# Antibody swaps against an acyl carrier protein

The target is an acyl carrier protein from unclassified Acidobacteriota.

Target sequence: MSLEEKVIEAVAKVAKRKTGEVRLESSFDDLGMDSLDRVCLLFELEQAFDISIPETEAQGIQTVQDIITRLGPHLAPQGGAGRSS

Starting antibody Fv, numbered sequentially along each chain: VH: DVQLQESGPSLVKPSQTLSLTCSVTGDSITSDLWSWIRKFPGNRLEYMGYVLSSDSTDYNPSLKSRISITRDTSKNQYYLDLNSVTTEDTATYYCANLIEDYWGQGTLVTVSA VL: DIVLTQSPATLSVTPGNSVSLSCRASQSVSYLLHWYQQKSHESPRLLIKAASERLSGIPSRFSGSGSGTDFTLSINSVETEDFGMYFCQQSYQLPLTFGGGTKLEIK

Structure prediction before any mutation:
């Protein structure tokens, strides 16, 4: 499962939406996610990727694409091809 | 059936620490976010804070220097400690899961000399 | 902190009549404004979430509307079981905040 697919699944789970309703451009406001849902999303991502994400890195994230852009370096596997982006 | 039950003293003296327990049955506190809310005389509600299953917390800034929320997953309980109480901390205290809308029955704590 | 101001503080109504309760936020909370009912000797109960989404099991006489800073809870044909306190609550940002409440009482 790709990084993007894993992130979309986590967002859909927390927002209580079908995965098909979640796009990279979806905003958390449009998905009906409040401040508590965003806290739960961060925790869900940490569990899904077996990592710890500093709260400062999570600030300002408003869309699914923002997760990929801001948190992608923390979420991507460290080995293998080694390419970023 | 998810049930939350507050327990602890009903009377605390000024300057002491108010300590309450929330016992949860029918769901595990290893998931979700678990909160404390209080209602003052005169019906004002105040969010106090939460603890996550990762032990990460958030506290209302009005209480941040005095409050601690912790959990014990082996007992399926989470806790409130409020230090240095005054008579202004007299309130009914609720434990709650605000995501699922689960609430305890509430426990009145009076702070009085 | 986002301040929620509820009006009126007390609303006296004869059963069968309809009422509207107001909640005004000090800044936009989008539609992330929720309504709770609390009857005497009970815990709060969520009625309406996200301004207008009535929860399962909540009578259809309850409805919510509004967005941004101005929100309304409407109760059509108030019944005797509806008397009690009503609170709005925003979850747009931490800390979560509640309105001061409206007491709905029998006229």
């Amino acid at each position: 499962m790709s990084l993007e697919e894993k992130v979309i699944e986590a967002v859909a789970k927390v927002a209580k939406r079908k995965t098909g309703e979640v796009r990279l451009e979806s905003s958390f406001d449009d998905l009906g996610m409040d401040s508590l849902d965003r806290v739960c999303l961060l925790f869900e991502l940490e569990q899904a990727f077996d990592i710890s994400i500093p709260e400062t890195e999570a600030q300002g994230i408003q869309t699914v694409q923002d997760i990929i852009t801001r948190l992608g370096p923390h979420l991507a596997p460290q080995g293998g091809a080694g390419r970023s982006s | 059936d998810v049930q939350l039950q507050e327990s602890g003293p009903s009377l605390v003296k000024p300057s002491q620490t108010l300590s309450l327990t929330c016992s949860v049955t029918g769901d595990s506190i290893t998931s979700d976010l678990w909160s404390w809310i209080r209602k003052f005389p005169g019906n004002r509600l105040e969010y106090m804070g939460y603890v996550l299953s990762s032990d990460s917390t958030d506290y209302n800034p009005s209480l941040k220097s005095r409050i601690s929320i912790t959990r014990d997953t082996s007992k399926n309980q989470y806790y409130l400690d409020l230090n240095s109480v005054t008579t202004e901390d007299t309130a009914t205290y609720y434990c709650a899961n605000l995501i699922e809308d689960y609430w305890g029955q509430g426990t009145l704590v009076t702070v009085s000399a | 902190d986002i301040v929620l101001t509820q009006s009126p503080a007390t609303l006296s109504v004869t059963p069968g009549n309809s009422v509207s309760l107001s909640c005004r936020a000090s800044q936009s909370v989008s539609y992330l404004l929720h309504w709770y009912q609390q009857k005497s000797h009970e815990s709060p109960r969520l009625l309406i979430k996200a301004a207008s989404e009535r929860l399962s099991g909540i009578p259809s006489r309850f409805s919510g509307s509004g967005s941004g800073t101005d929100f309304t809870l409407s109760i059509n044909s108030v019944e005797t079981e509806d008397f009690g306190m009503y609170f709005c609550q925003q979850s747009y940002q931490l800390p979560l905040t509640f309105g001061g409440g409206t007491k709905l009482e029998i006229k």

All structures and binding outcomes here are computed predictions, not experimental measurements.

1. Would a variant with serine in place of light-chain Tyr31 and histidine in place of light-chain Leu94 bind better or worse than the starting template?

Result: Worse, by prediction. Tyr31 hydrogen-bonds to the backbone of target Asp29, while Leu94 only grazes target Ser35 and Leu36. The variant cannot be placed reliably on the target. Losing the tyrosine's bond may matter, but either swap could be responsible.

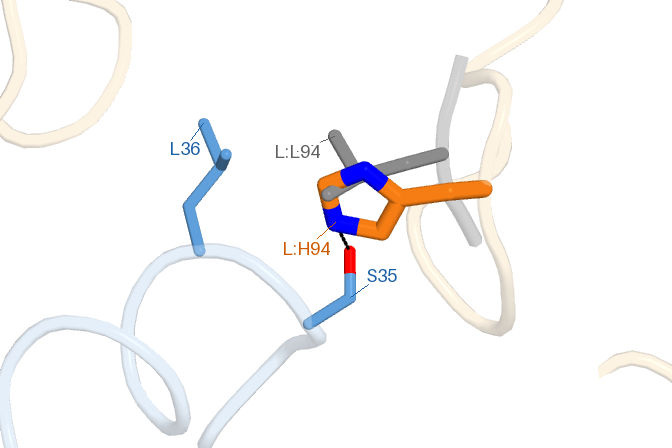
Histidine in place of light-chain Leu94, with the old side chain gray, the new one orange and target Ser35 and Leu36 blue. Each close-up shows one of several predicted models, with close polar atoms joined by dashes; the text goes by what most predictions agree on, which may be fewer bonds.

2. What's the likely effect of glycine in place of heavy-chain Tyr50 and aspartate in place of heavy-chain Ser53?

Result: Likely a loss in predicted binding. Tyr50 rests against target Leu36 and Val39, and Ser53 brushes target Phe43. No dependable complex emerges, possibly because the swaps remove a ring and add a charge beside these nonpolar helix residues.

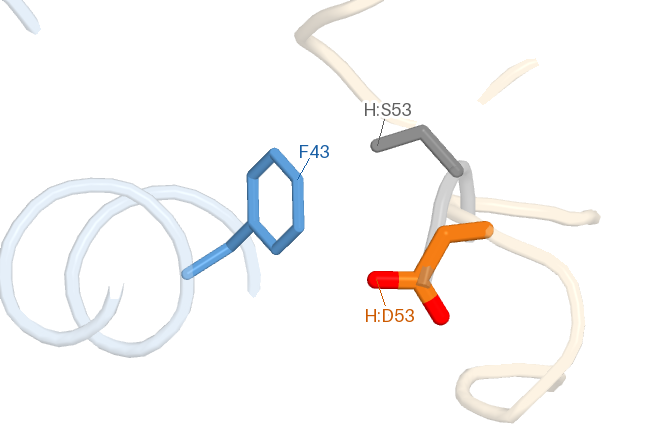
Aspartate in place of heavy-chain Ser53, with target Phe43.

3. Would a variant with glutamine in place of heavy-chain Leu33 and arginine in place of heavy-chain Leu52 bind less well than the template?

Result: Yes, it is predicted to bind less well. Leu33 meets target Leu36 and Cys40, and Leu52 meets target Val39. The variant's placement is uncertain, but polar or charged groups plausibly suit this greasy patch poorly.

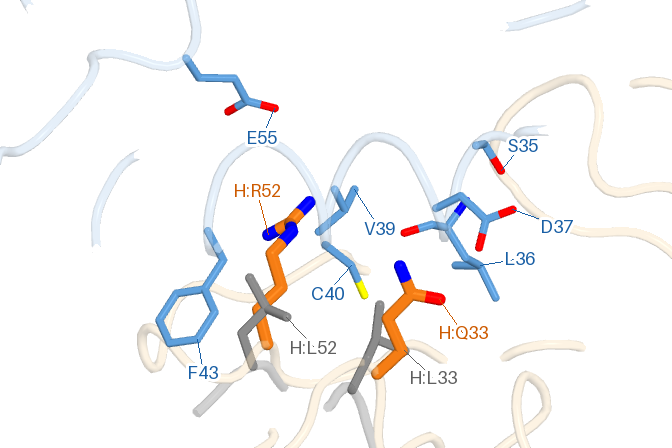
Glutamine and arginine in place of heavy-chain Leu33 and Leu52, overlaid on the template's pose near target Leu36, Val39, Cys40 and Phe43.

4. If you tried isoleucine in place of both heavy-chain Leu33 and Leu52, what outcome would you anticipate?

Result: Essentially no change in predicted binding. Both keep the leucines' contacts, with Ile33 adding target Val39 and Ile52 adding target Phe43. Meanwhile, light-chain Tyr31 loses its bond to target Asp29. These positions seem to tolerate a different hydrophobic shape, and the template stays unchanged.

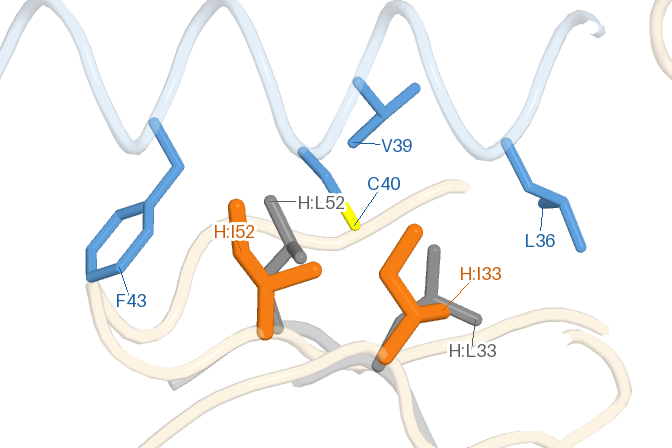
Isoleucine in place of heavy-chain Leu33 and Leu52, with target Leu36, Val39, Cys40 and Phe43.

5. Would a variant with isoleucine in place of light-chain Leu32 and histidine in place of light-chain Ser91 bind the target better or worse than the template?

Result: Worse than the template, as modelled. Both original residues lie against target Asp34. Ser91 also hydrogen-bonds to it and, through its backbone, to target Ser35. The variant finds no convincing fit. A bulky histidine might disrupt this close network, although its effect is not isolated.

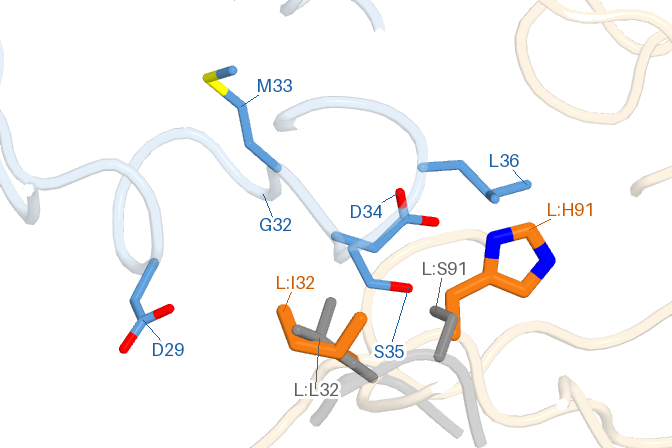
Isoleucine and histidine in place of light-chain Leu32 and Ser91, with target Asp29 and Gly32 through Leu36.

6. What's the likely effect of tyrosine in place of light-chain Leu96?

Result: A predicted loss in binding. Leu96 nestles against target Leu36, whereas the tyrosine variant has no trustworthy placement. Its larger, hydroxyl-tipped ring may not fit the space that leucine fills.

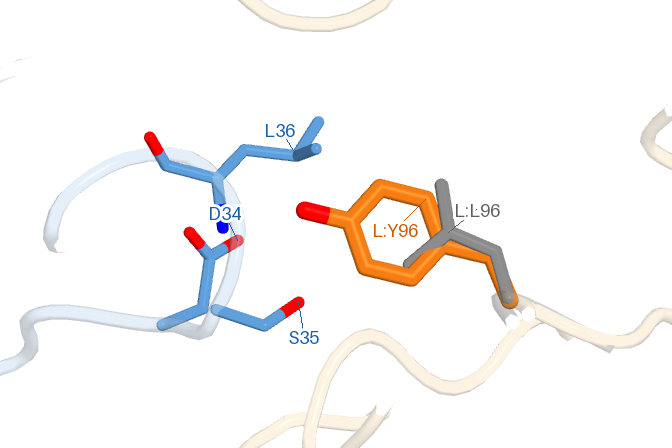
Tyrosine in place of light-chain Leu96, overlaid on the template's pose near target Asp34, Ser35 and Leu36.

7. Would a variant with serine in place of heavy-chain Tyr50 bind less well than the template?

Result: Yes, weaker binding is predicted. The ring that covers target Leu36 and Val39 is gone, and the modelled complex becomes unreliable. Serine is probably too small to supply that packing surface.

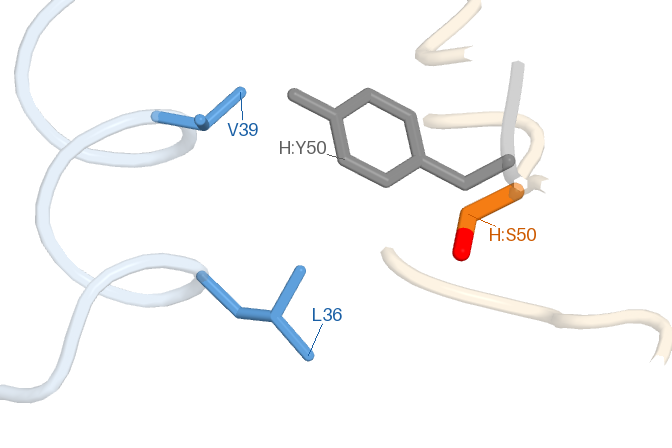
Serine in place of heavy-chain Tyr50, with target Leu36 and Val39.

8. If you tried glutamine in place of heavy-chain Ile99, what would you anticipate?

Result: An improvement in predicted binding. Glutamine keeps isoleucine's contact with target Leu36, adds a hydrogen bond to target Asp37 and bonds through its backbone to target Lys16. The gain may reflect these bonds or an easier fit for a side chain that does not branch next to the backbone. Gln99 joins the template.

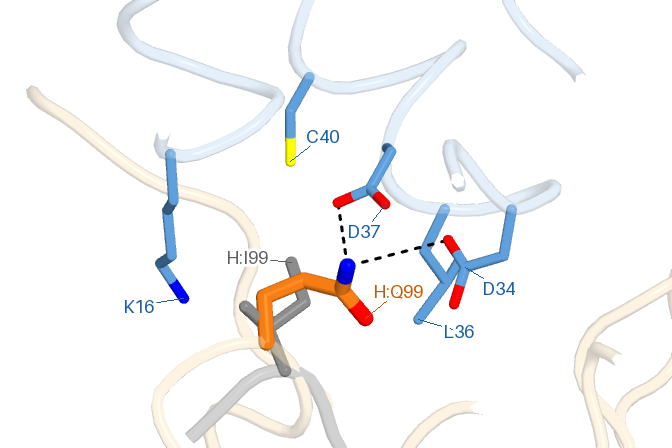
Glutamine in place of heavy-chain Ile99, with target Lys16, Leu36 and Asp37.

9. Would a variant with isoleucine in place of heavy-chain Gln99 and glycine in place of light-chain Tyr31 bind the target better or worse than the template?

Result: Worse, by prediction. Ile99 touches target Leu36 and Cys40 but lacks both of glutamine's hydrogen bonds. Tyr31 bonds to target Asp29 and leans on target Gly32, whereas glycine makes no lasting contact. Undoing the previous gain probably contributes, leaving glycine's share unclear.

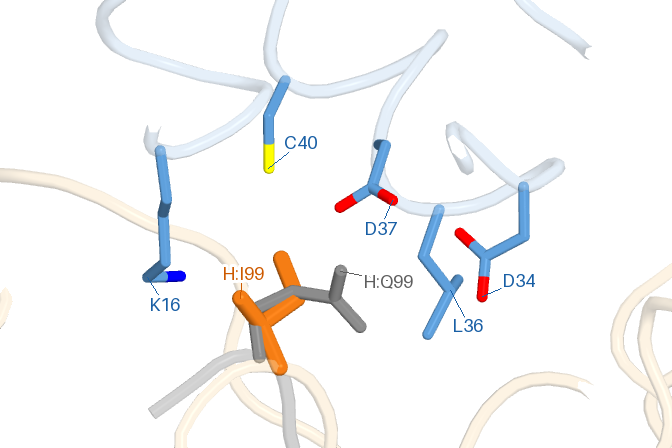
Isoleucine in place of heavy-chain Gln99, with target Lys16, Leu36, Asp37 and Cys40.

10. What's the likely effect of tyrosine in place of light-chain Leu32 and glutamate in place of light-chain Gln93?

Result: Likely a gain, as computed. Leu32 contacts only target Asp34. Tyrosine spreads across target Asp29, Gly32, Met33 and Asp34, hydrogen-bonding to Asp29, Arg38 and the Met33 backbone. Position 93 merely skims target Ser35 either way. Elsewhere, heavy-chain Leu33 loses contact with target Val39, and heavy-chain Gln99 loses its bond to target Lys16. Tyrosine's broad ring and hydroxyl offer a plausible explanation, but the swaps are not tested separately. Both enter the template.

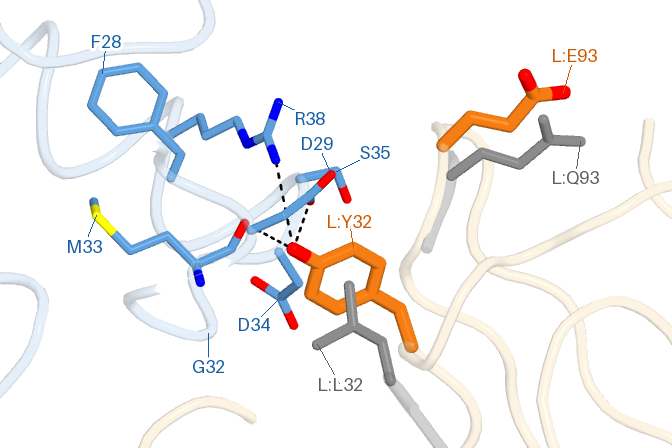
Tyrosine and glutamate in place of light-chain Leu32 and Gln93, with target Asp29, Gly32 through Ser35, and Arg38.

11. Would a variant with arginine in place of heavy-chain Leu33 bind less well than the template?

Result: Yes, far less well, by prediction. Leucine sits against target Leu36 and Cys40, and with arginine no credible arrangement emerges. Burying a long, charged side chain there is probably costly.

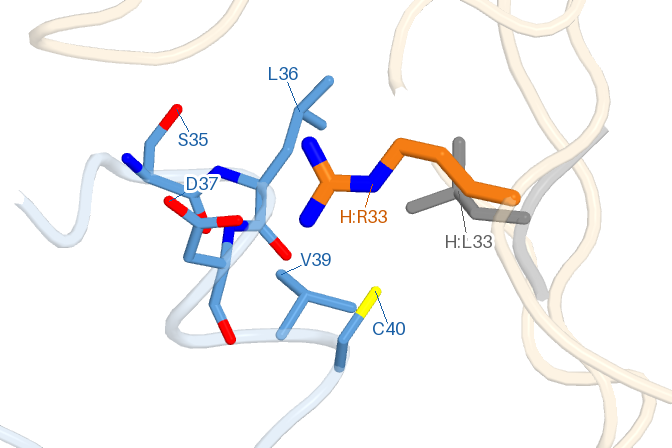
Arginine in place of heavy-chain Leu33, overlaid on the template's pose near target Leu36, Val39 and Cys40.

12. If you tried glutamate in place of heavy-chain Tyr50, what would you anticipate?

Result: A steep decline in predicted binding. As with glycine and serine here, the binder's position becomes uncertain. All three lack the ring that meets target Leu36 and Val39, and glutamate's charge may add a further penalty.

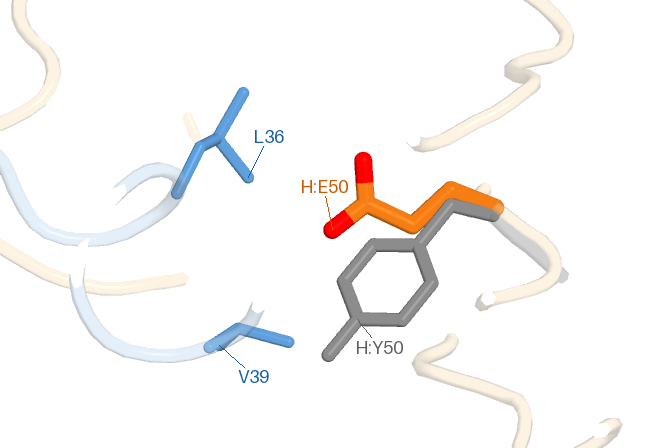
Glutamate in place of heavy-chain Tyr50, overlaid on the template's pose near target Leu36 and Val39.

13. Would a variant with isoleucine in place of heavy-chain Thr57 and leucine in place of heavy-chain Gln99 bind the target better or worse than the template?

Result: Neither; predicted binding is about the same. Position 57 makes no persistent contact either way. Leu99 keeps the packing against target Leu36 but gives up the bond to target Asp37, suggesting that this bond is dispensable. Light-chain Tyr31 gains contact with target Gly32, while heavy-chain Ser54 leaves target Phe43. Neither swap is kept.

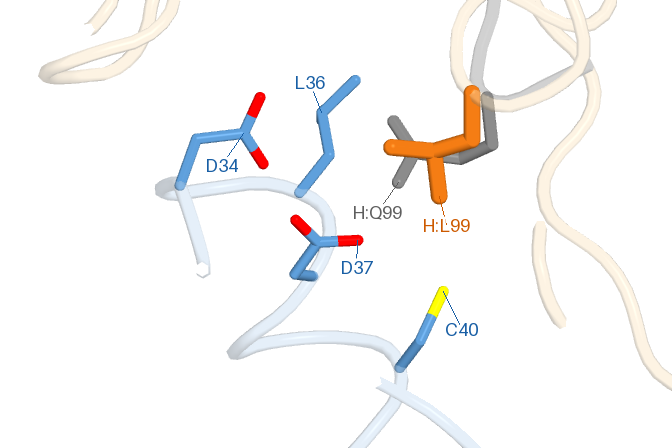
Leucine in place of heavy-chain Gln99, with target Asp34, Leu36, Asp37 and Cys40.

14. What's the likely effect of serine in place of heavy-chain Leu33 and aspartate in place of light-chain Tyr32?

Result: A large predicted loss. Ser33 scarcely reaches target Leu36 and Cys40. Asp32 loses all of tyrosine's hydrogen bonds and touches only target Asp34, whose like charge may repel it. Both sites lose contact, so neither swap alone can be blamed.

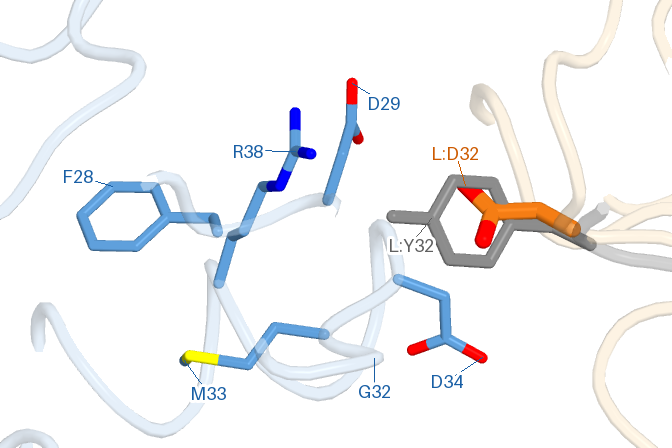
Aspartate in place of light-chain Tyr32, with target Asp29, Gly32, Met33, Asp34 and Arg38.

15. Would a variant with arginine in place of heavy-chain Asp55 and alanine in place of light-chain Tyr92 bind less well than the template?

Result: No, it is predicted to bind better. Asp55 has no stable target partner, but the longer arginine hydrogen-bonds to target Ser52. Position 92 only grazes target Ser35 before and after. Heavy-chain Tyr50 and Ser54 lose contact with target Leu36 and Phe43, respectively. Arginine's reach may explain the gain, though alanine could contribute. Both swaps are kept.

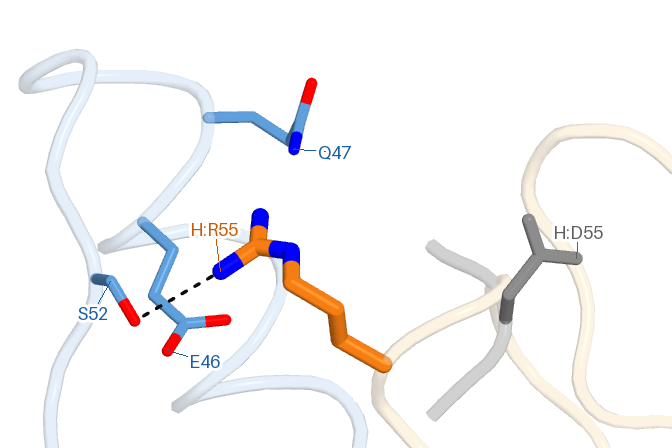
Arginine in place of heavy-chain Asp55, with the earlier binder overlaid on the variant's pose near target Glu46, Gln47 and Ser52.

The best design comes from trial 15 and is predicted to bind far better than the start, with a confidently modelled interface. It carries heavy-chain Arg55 and Gln99 and light-chain Tyr32, Ala92 and Glu93.

Final sequence: VH: DVQLQESGPSLVKPSQTLSLTCSVTGDSITSDLWSWIRKFPGNRLEYMGYVLSSRSTDYNPSLKSRISITRDTSKNQYYLDLNSVTTEDTATYYCANLQEDYWGQGTLVTVSA VL: DIVLTQSPATLSVTPGNSVSLSCRASQSVSYYLHWYQQKSHESPRLLIKAASERLSGIPSRFSGSGSGTDFTLSINSVETEDFGMYFCQQSAELPLTFGGGTKLEIK

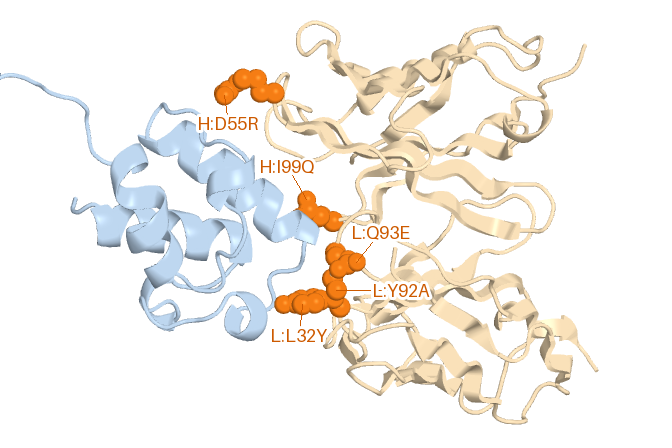
The final complex, with the target pale blue, the binder pale orange and side chains that differ from the start as orange spheres.

Against the target's helical patch of Leu36, Val39, Cys40 and Phe43, the predictions favor hydrophobic cover: leucine or isoleucine at heavy-chain 33 and 52, tyrosine at heavy-chain 50 and leucine at light-chain 96. At heavy-chain 99 they prefer glutamine to isoleucine, though leucine appears tolerated.

Around that patch, they favor polar partners. Light-chain Tyr31, Tyr32 and Ser91 hydrogen-bond along the target's Asp29 to Ser35 stretch, heavy-chain Glu100 forms a salt bridge with target Lys16, and heavy-chain Arg55 reaches target Ser52. The predictions argue against charged or small side chains at heavy-chain 33 and 50, and against tyrosine at light-chain 96. On the weaker evidence of paired swaps, they also discourage replacing light-chain Tyr31 or Tyr32 with smaller residues, or light-chain Ser91 with histidine.